# Mutational analysis of a minibinder against Mu-like prophage protein gp16

The target was Mu-like prophage protein gp16 from Desulfovibrionaceae.

Target sequence: MRPESRKSLLAKIHIAKKDLGLDDASYRAVLERLTEHESAGDCTVPQLVRVVAYLRTLGWQEPAKKPSRRKPAVPGAAGYIDKMEALLAEAKRPWSYAGGIAKRMFGVEKLEWLTPEQARGVLAALSRDAARHGRPA

Starting binder sequence: RNRFRDFFDDEEEYRRFARAVDRFARRRGRRGYSIDDDDDFFEDVLRHAYENYDDDDDDFLRALFAAA

Modelled complex:
């Protein structure tokens, strides 16, 4: 997991303020008590982490990111994945189409589990399909 | 200090964002609109960006522009 970014921490704090119903005075009091600043923008990353942790103790639940597998992350194969995306879009097919190819060719159940070499193989299959149907490859 | 400003390290990027928001508000006929005064817009844009970015500060800025 990547370290929490500063912009993400700032967003969480502002979202949590609204979710918890804190008025501006209460919000500023929390910031000042935890960080000695009146504005989250003046806080360091460790200070922002502390504020988020405190807001969680007040009952704040972090909003879920949208569950989307539209573009799988395959270490070392991002270029192949980008090309697959283009071919699938041209063919108006979902990522599950490429997933089916991966399962048939390599027995791999999820695209994220492909090796770079396997991802190249799936890309090659998509390219051959595009050529057979007269689409750009 | 503007609440959106804290999300931009570069004043020119912030000014581009502010102009985009003003242009969008003017197309909808909103006069006197200020992005710093619209708490609902601020929170909606932040939630949208947070839900849709790839955990990278540069992608977060892209998501902010997309939400506006």
């Amino acid at each position: 997991m990547r370290p929490e970014s500063r912009k993400s921490l700032l967003a969480k704090i502002h979202i949590a303020k609204k979710d918890l119903g804190l008025d501006d005075a209460s919000y500023r009091a929390v910031l000042e008590r935890l960080t000695e600043h009146e504005s989250a923008g003046d806080c360091t990353v460790p200070q922002l982490v502390r504020v988020v942790a405190y807001l969680r103790t007040l009952g704040w639940q972090e909003p879920a990111k949208k569950p989307s597998r539209r573009k799988p992350a395959v270490p070392g194969a991002a270029g192949y994945i980008d090309k697959m995306e283009a071919l699938l879009a041209e063919a108006k097919r979902p990522w599950s189409y490429a997933g089916g190819i991966a399962k048939r060719m390599f027995g791999v159940e999820k695209l994220e589990w492909l090796t770079p070499e396997q991802a190249r193989g799936v890309l090659a299959a998509l390219s051959r399909d595009a050529a057979r149907h007269g689409r750009p490859a | 200090r503007n609440r959106f400003r804290d999300f931009f390290d570069d004043e020119e990027e912030y000014r581009r964002f502010a102009r985009a928001v003003d242009r969008f508000a003017r197309r909808r006929g909103r006069r006197g609109y200020s992005i710093d005064d619209d708490d609902d817009f601020f929170e909606d844009v932040l939630r949208h960006a947070y839900e849709n970015y790839d955990d990278d500060d540069d992608d977060f800025l892209r998501a902010l522009f997309a939400a506006a």

All structures and outcomes described here were computed, and none was measured.

## 1. F60W

The mutation F60W, in binder helix 3, reduced predicted binding relative to the starting design. The phenylalanine had rested against target K7 and A11, whereas the tryptophan variant could not be placed reliably on the target. The larger ring may have been too bulky to sit against this helix.

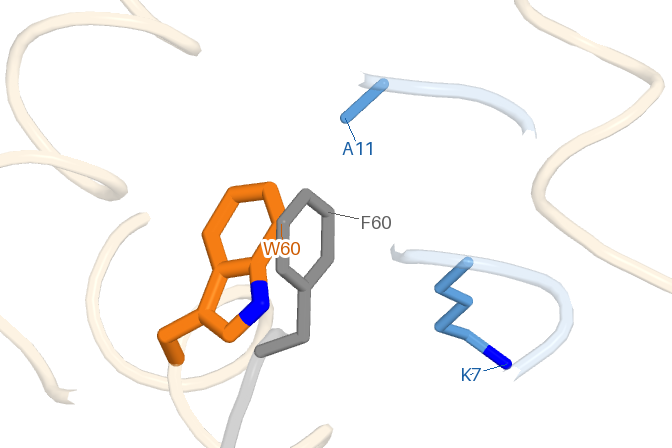
F60W overlaid on the earlier pose near target K7 and A11, with the old side chain in gray, the new one in orange and target residues in blue. Here and below, any dashes link polar atoms that lie close in one sampled model; the discussion ignores those that don't recur across predictions.

## 2. L61W

With L61W, at the next position of helix 3, the binder was predicted to bind more weakly. L61 had touched target K7, and its replacement left no well-defined binding mode. Added hydrophobic bulk did not help, possibly because space beside the lysine was limited.

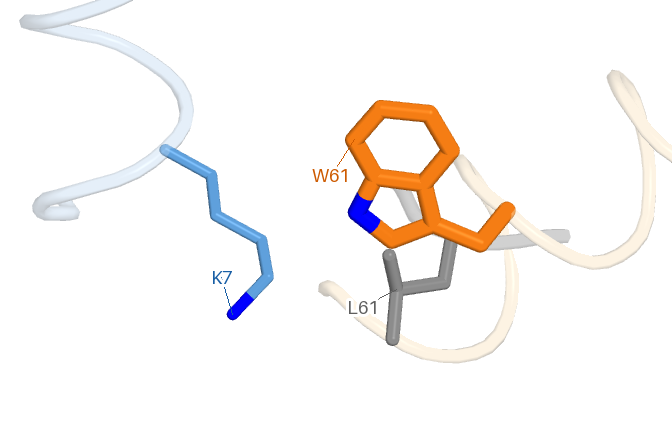
L61W overlaid on the earlier pose beside target K7.

## 3. D9A

The loop variant D9A scored below the starting design. Binder D9 had formed a salt bridge with target K7, which alanine cannot make. The variant's placement was uncertain, so the lost charge pairing was a plausible but unconfirmed cause.

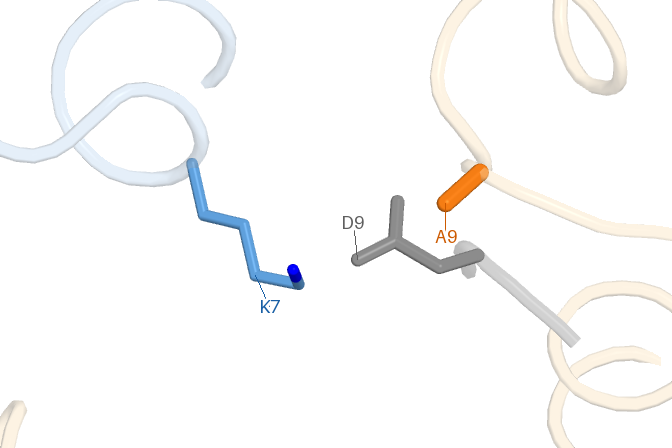
D9A and target K7, shown in the earlier pose.

## 4. F42T and R47F

Together, F42T and R47F in helix 2 reduced predicted binding. Binder F42 had lain against target H14, while R47 had contacted target I15 and formed a salt bridge with D19. No dependable complex emerged. Either the loss of the ring at 42 or the exchange of charge for a ring at 47 could have been responsible.

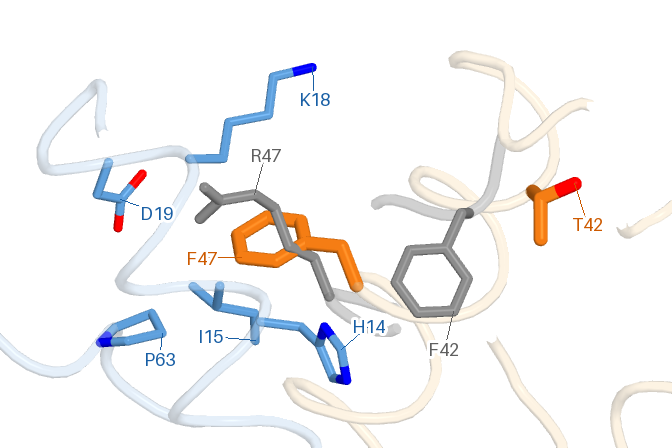
F42T and R47F overlaid on the earlier pose with target H14, I15, K18, D19 and P63.

## 5. F7N

F7N, in the binder's N-terminal loop, was inferior by the score. The phenylalanine had nestled among target L10, A11 and H14, and the variant had no convincing docked position. A small polar amide was probably a poor substitute on this largely nonpolar patch.

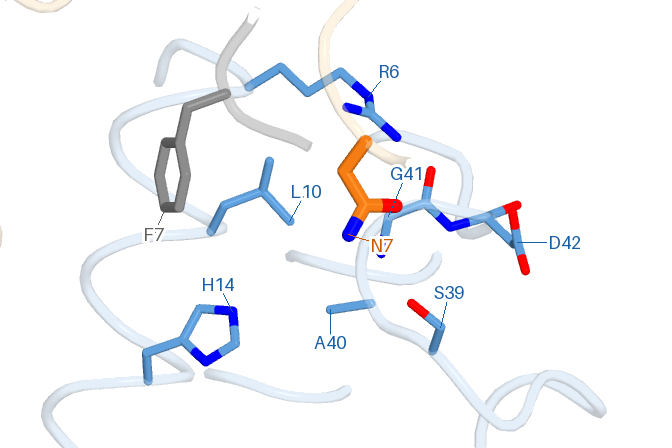
F7N in the earlier pose, with target residues including R6, L10, H14 and G41.

## 6. R47V and D57G

The variant carrying R47V and D57G was predicted to bind more weakly. Valine removed the helix 2 charge that had paired with target D19. Glycine removed a loop side chain that had hydrogen-bonded to target S5 and touched K7, and it may also have loosened the loop. The complex was poorly defined, and the two effects could not be separated.

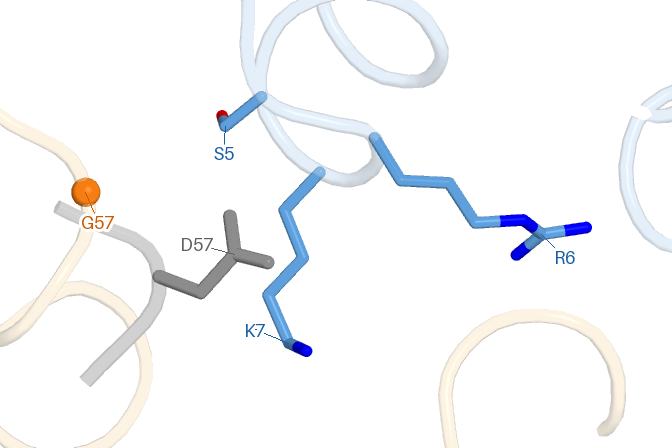
D57G overlaid on the earlier pose near target S5, R6 and K7.

## 7. F7Y and D55N

Predicted binding was reduced by the loop mutations F7Y and D55N. The first added a hydroxyl to the ring that had met target L10, A11 and H14, and the second neutralized the salt-bridge partner of target K65. Although both roughly preserved shape, no reliable placement was obtained, suggesting sensitivity to polarity or charge at one or both sites.

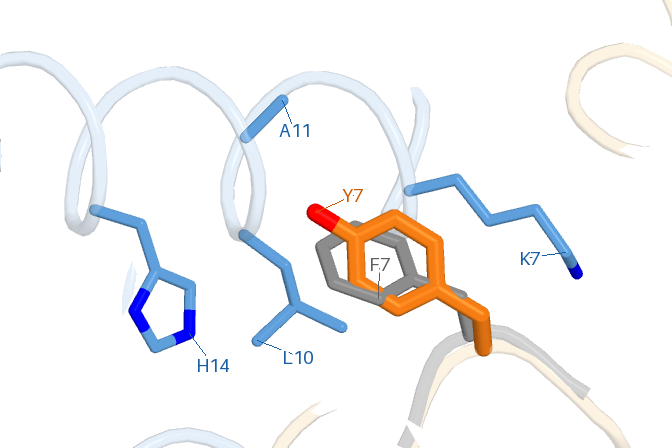
F7Y in the earlier pose among target K7, L10, A11 and H14.

## 8. R47Y and F60I

Combining R47Y with F60I gave a variant that scored below the starting sequence, which remained the working design. Tyrosine could not reproduce the salt bridge from helix 2 to target D19, and isoleucine replaced the flat helix 3 ring beside target K7 and A11 with a branched chain. Without a trustworthy complex, neither change could be singled out.

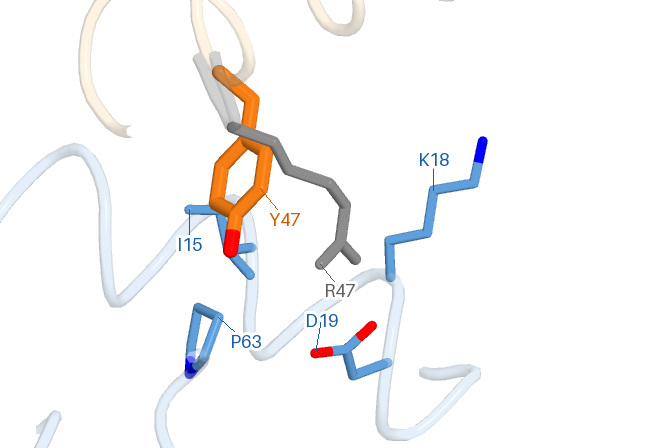
R47Y overlaid on the earlier pose with target I15, K18, D19 and P63.

## 9. Y53T

Y53T, in the loop after helix 2, greatly improved predicted binding and became the working design. The tyrosine had contacted target S8 and K65 and hydrogen-bonded to S8. Threonine kept only the main-chain hydrogen bond to K65, and the binder shifted on the target.

In the new arrangement, binder F8 lay against target K7, binder E13 formed a salt bridge with that lysine, and binder L46 reached target A11. The binder gave up the D40 salt bridge to target K18, the D57 side-chain hydrogen bond to target S5 and the F60 contact with target A11. Because threonine itself made fewer contacts, the benefit probably came from a smaller side chain letting the whole binder settle differently.

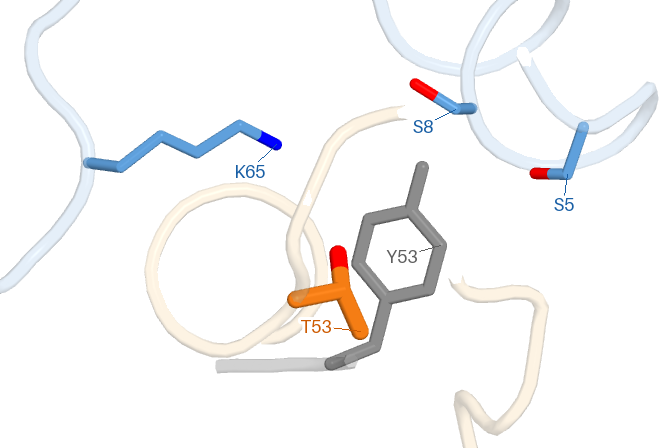
Y53T with target S5, S8 and K65.

## 10. D9N, D57P and F60L

The triple variant D9N, D57P and F60L scored far below the working design. Binder D9 had only grazed target R6, the main chain of D57 had hydrogen-bonded to target S5, and F60 had contacted target K7. No clear binding mode remained. Proline restricts the backbone and lacks an amide hydrogen, so it may have disrupted the loop, although the other mutations could also have contributed.

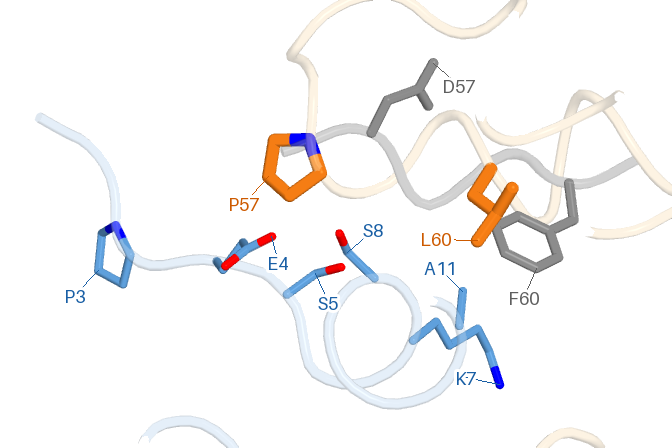
D57P and F60L with target residues including S5, K7, S8 and A11.

## 11. E43L, Y50K and D56E

With E43L, Y50K and D56E, the binder was predicted to bind much more weakly. Y50 in helix 2 had sat among target K12, I15, P63 and K65 and hydrogen-bonded to the P63 backbone. Binder E43 had touched target K18, and D56 had formed a salt bridge with target R2. The variant could not be positioned with confidence. Replacing a well-embedded ring with a positive charge between lysines was a likely cause, but it was not tested alone.

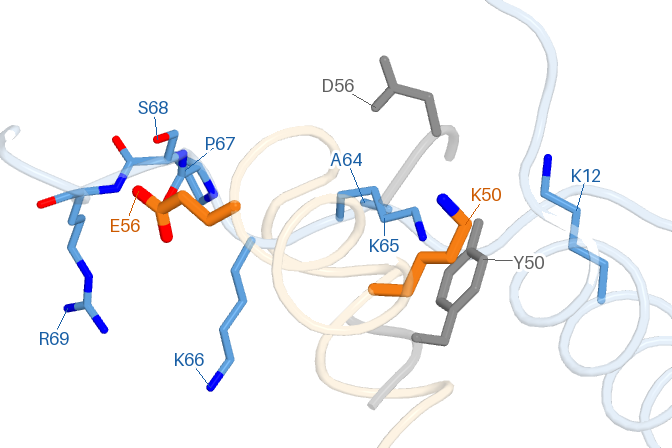
Y50K and D56E overlaid on the earlier pose with target K12 and the segment from A64 to R69.

## 12. F8I, L46F and R62N

F8I, L46F and R62N together sharply reduced predicted binding. Binder F8 had leaned on target K7, L46 in helix 2 had fitted against target A11, H14 and I15, and R62 in helix 3 had lain near the like-charged target R70. The resulting complex was uncertain. Any relief of repulsion was apparently outweighed, perhaps by crowding at 46 or loss of the ring at 8.

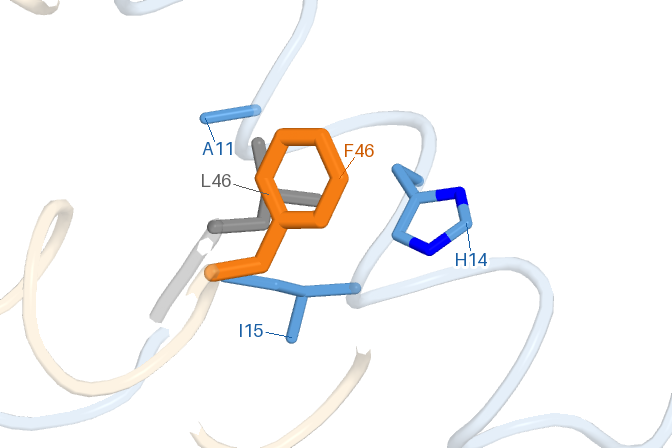
L46F with target A11, H14 and I15.

## 13. F8E

The loop mutation F8E was inferior to the working design by the score. Glutamate formed a salt bridge with target K7 in place of the ring contact, but binder E13 lost its own bridge to that lysine. Binder L46 also lost contact with target A11 and I15, although F42 regained target H14. The variant thus appeared to swap one salt bridge for another while sacrificing nonpolar packing.

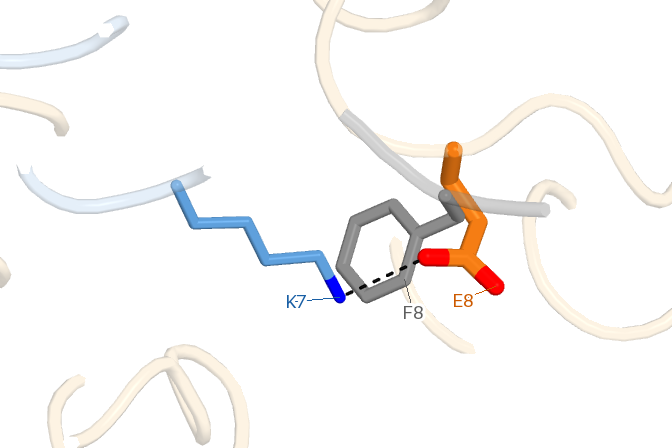
F8E beside target K7.

## 14. D6E, S34N and F42Y

Predicted binding was improved by D6E, S34N and F42Y, and all three were carried forward. Binder E6 retained the loop's main-chain hydrogen bond to target R6 and its contact with G41, and added a hydrogen bond to H14, consistent with glutamate's longer reach. Y42 in helix 2 brushed target H14, whereas loop position 34 made no persistent contact before or after.

Elsewhere, binder D58 gained a salt bridge with target K7, and D57 lost its main-chain bond to target S5. The new bond to H14 offered a reasonable explanation, although no variant isolated D6E.

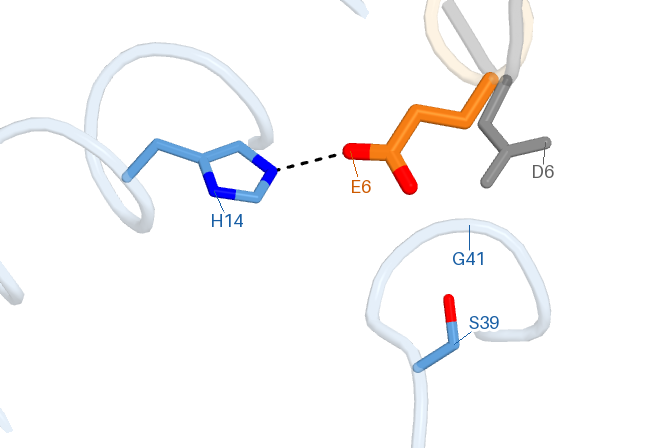
D6E with target H14, S39 and G41.

## 15. D55L and A67Y

The pair D55L and A67Y was far inferior by the score. Loop residue D55, despite lying near target E4 and E62, had formed salt bridges with target K12 and K65. Leucine instead lay against target K7 and S8, and the binder moved. Binder Y50 gained contact with target A11, but D56 left target R2 and D58 lost its bridge to K7. In helix 3, A67 had only skimmed target R69, and tyrosine found no lasting partner. These changes pointed to the lost charge at 55 without proving it responsible.

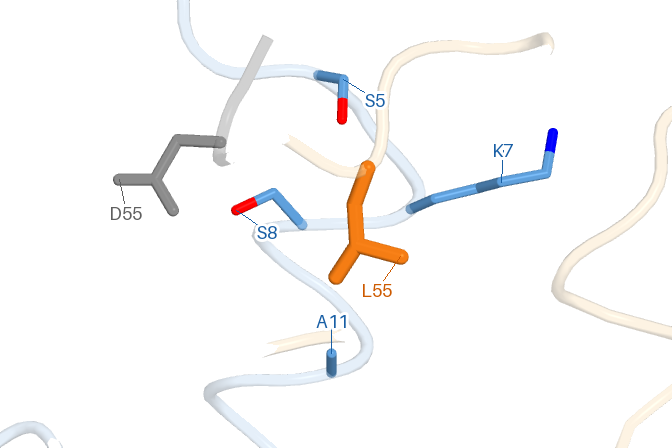
D55L with target S5, K7, S8 and A11, with the earlier binder overlaid on the new pose.

## 16. E6Q and D56N

The variant with E6Q and D56N scored below the working design. Binder Q6 kept the contacts with target R6 and G41 but hydrogen-bonded to the G41 backbone instead of H14. N56 still touched target R2, and binder D55 gained hydrogen bonds to target S5 and S8. These gains may not have offset losing the H14 bond and two negative loop charges facing a basic surface.

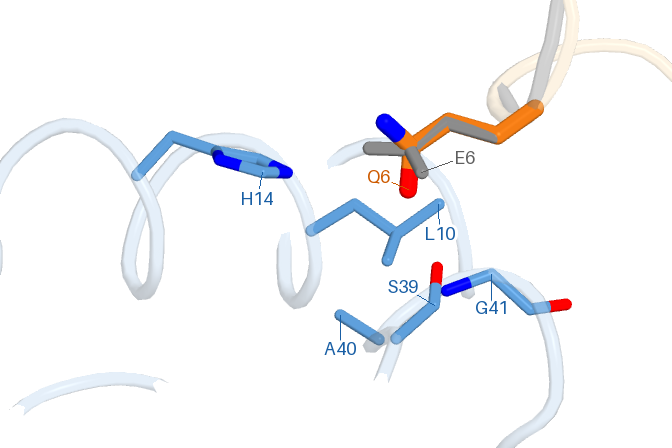
E6Q with target L10, H14, S39, A40 and G41.

## 17. E43I and R47L

With E43I and R47L in helix 2, the binder was predicted to bind more tightly, and both mutations were retained. I43 kept the contact with target K18 and extended to H14. L47 gave up the salt bridge to target D19 but stayed on I15 and reached P63. Binder Y42 now hydrogen-bonded to target H14, while D54 and D56 formed salt bridges with target K110.

Aliphatic side chains plausibly suited this surface, where the hydrocarbon part of K18 can also support packing. The D19 salt bridge was dispensable in this setting, so its loss need not explain the earlier variants at 47, each of which carried a second mutation.

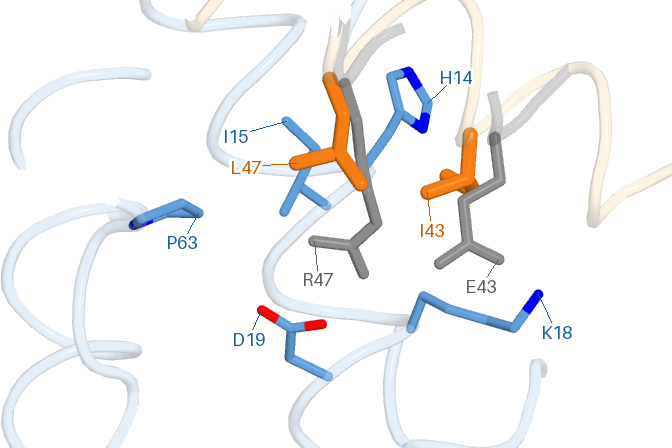
E43I and R47L with target H14, I15, K18, D19 and P63.

## Final design and target preferences

Variant 17 was the best design overall. It carried D6E, S34N, F42Y, E43I, R47L and Y53T, scored far above the starting design and had a confidently predicted interface.

Final binder sequence: RNRFREFFDDEEEYRRFARAVDRFARRRGRRGYNIDDDDDFYIDVLLHAYENTDDDDDDFLRALFAAA

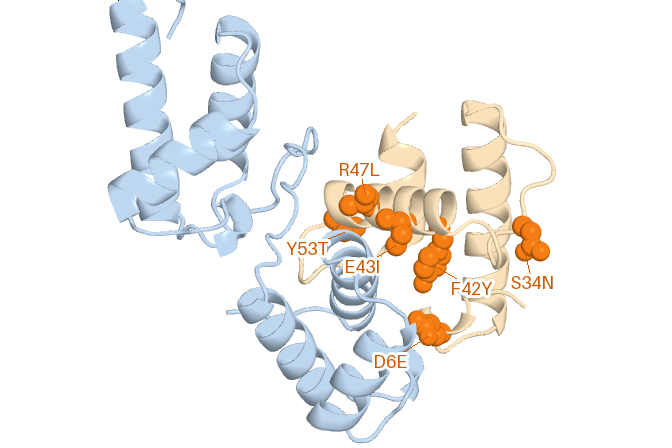
The final complex, with the target in pale blue, the binder in pale orange and side chains that differ from the start as orange spheres.

The predictions favored a nonpolar core over target L10, A11, H14, I15 and P63. The binder supplied it through phenylalanine at 7, aliphatic residues at 43, 46 and 47, and tyrosine at 50, which also hydrogen-bonded to target E62 and the P63 backbone. Binder E6 and Y42 provided hydrogen bonds to target H14, and the main chain at 50, 51 and 53 engaged target K65 and K66. Threonine in place of tyrosine at 53 was the only improvement traced to a single mutation.

Around this core, the predictions favored acidic side chains facing the target's lysines: binder E13 and D58 at K7, D40 at K18, E51 at K66, D55 at K12 and K65, and D54 and D56 at K110. The rings of binder F8 and F60 also lay against target K7.

The predictions disfavored tryptophan at binder position 60 or 61, asparagine at 7, glutamate at 8 and alanine at 9. Less certainly, because these changes came only in combinations, they disfavored phenylalanine at 46, lysine at 50, glycine or proline at 57, and removal of the negative charge at 6, 55 or 56.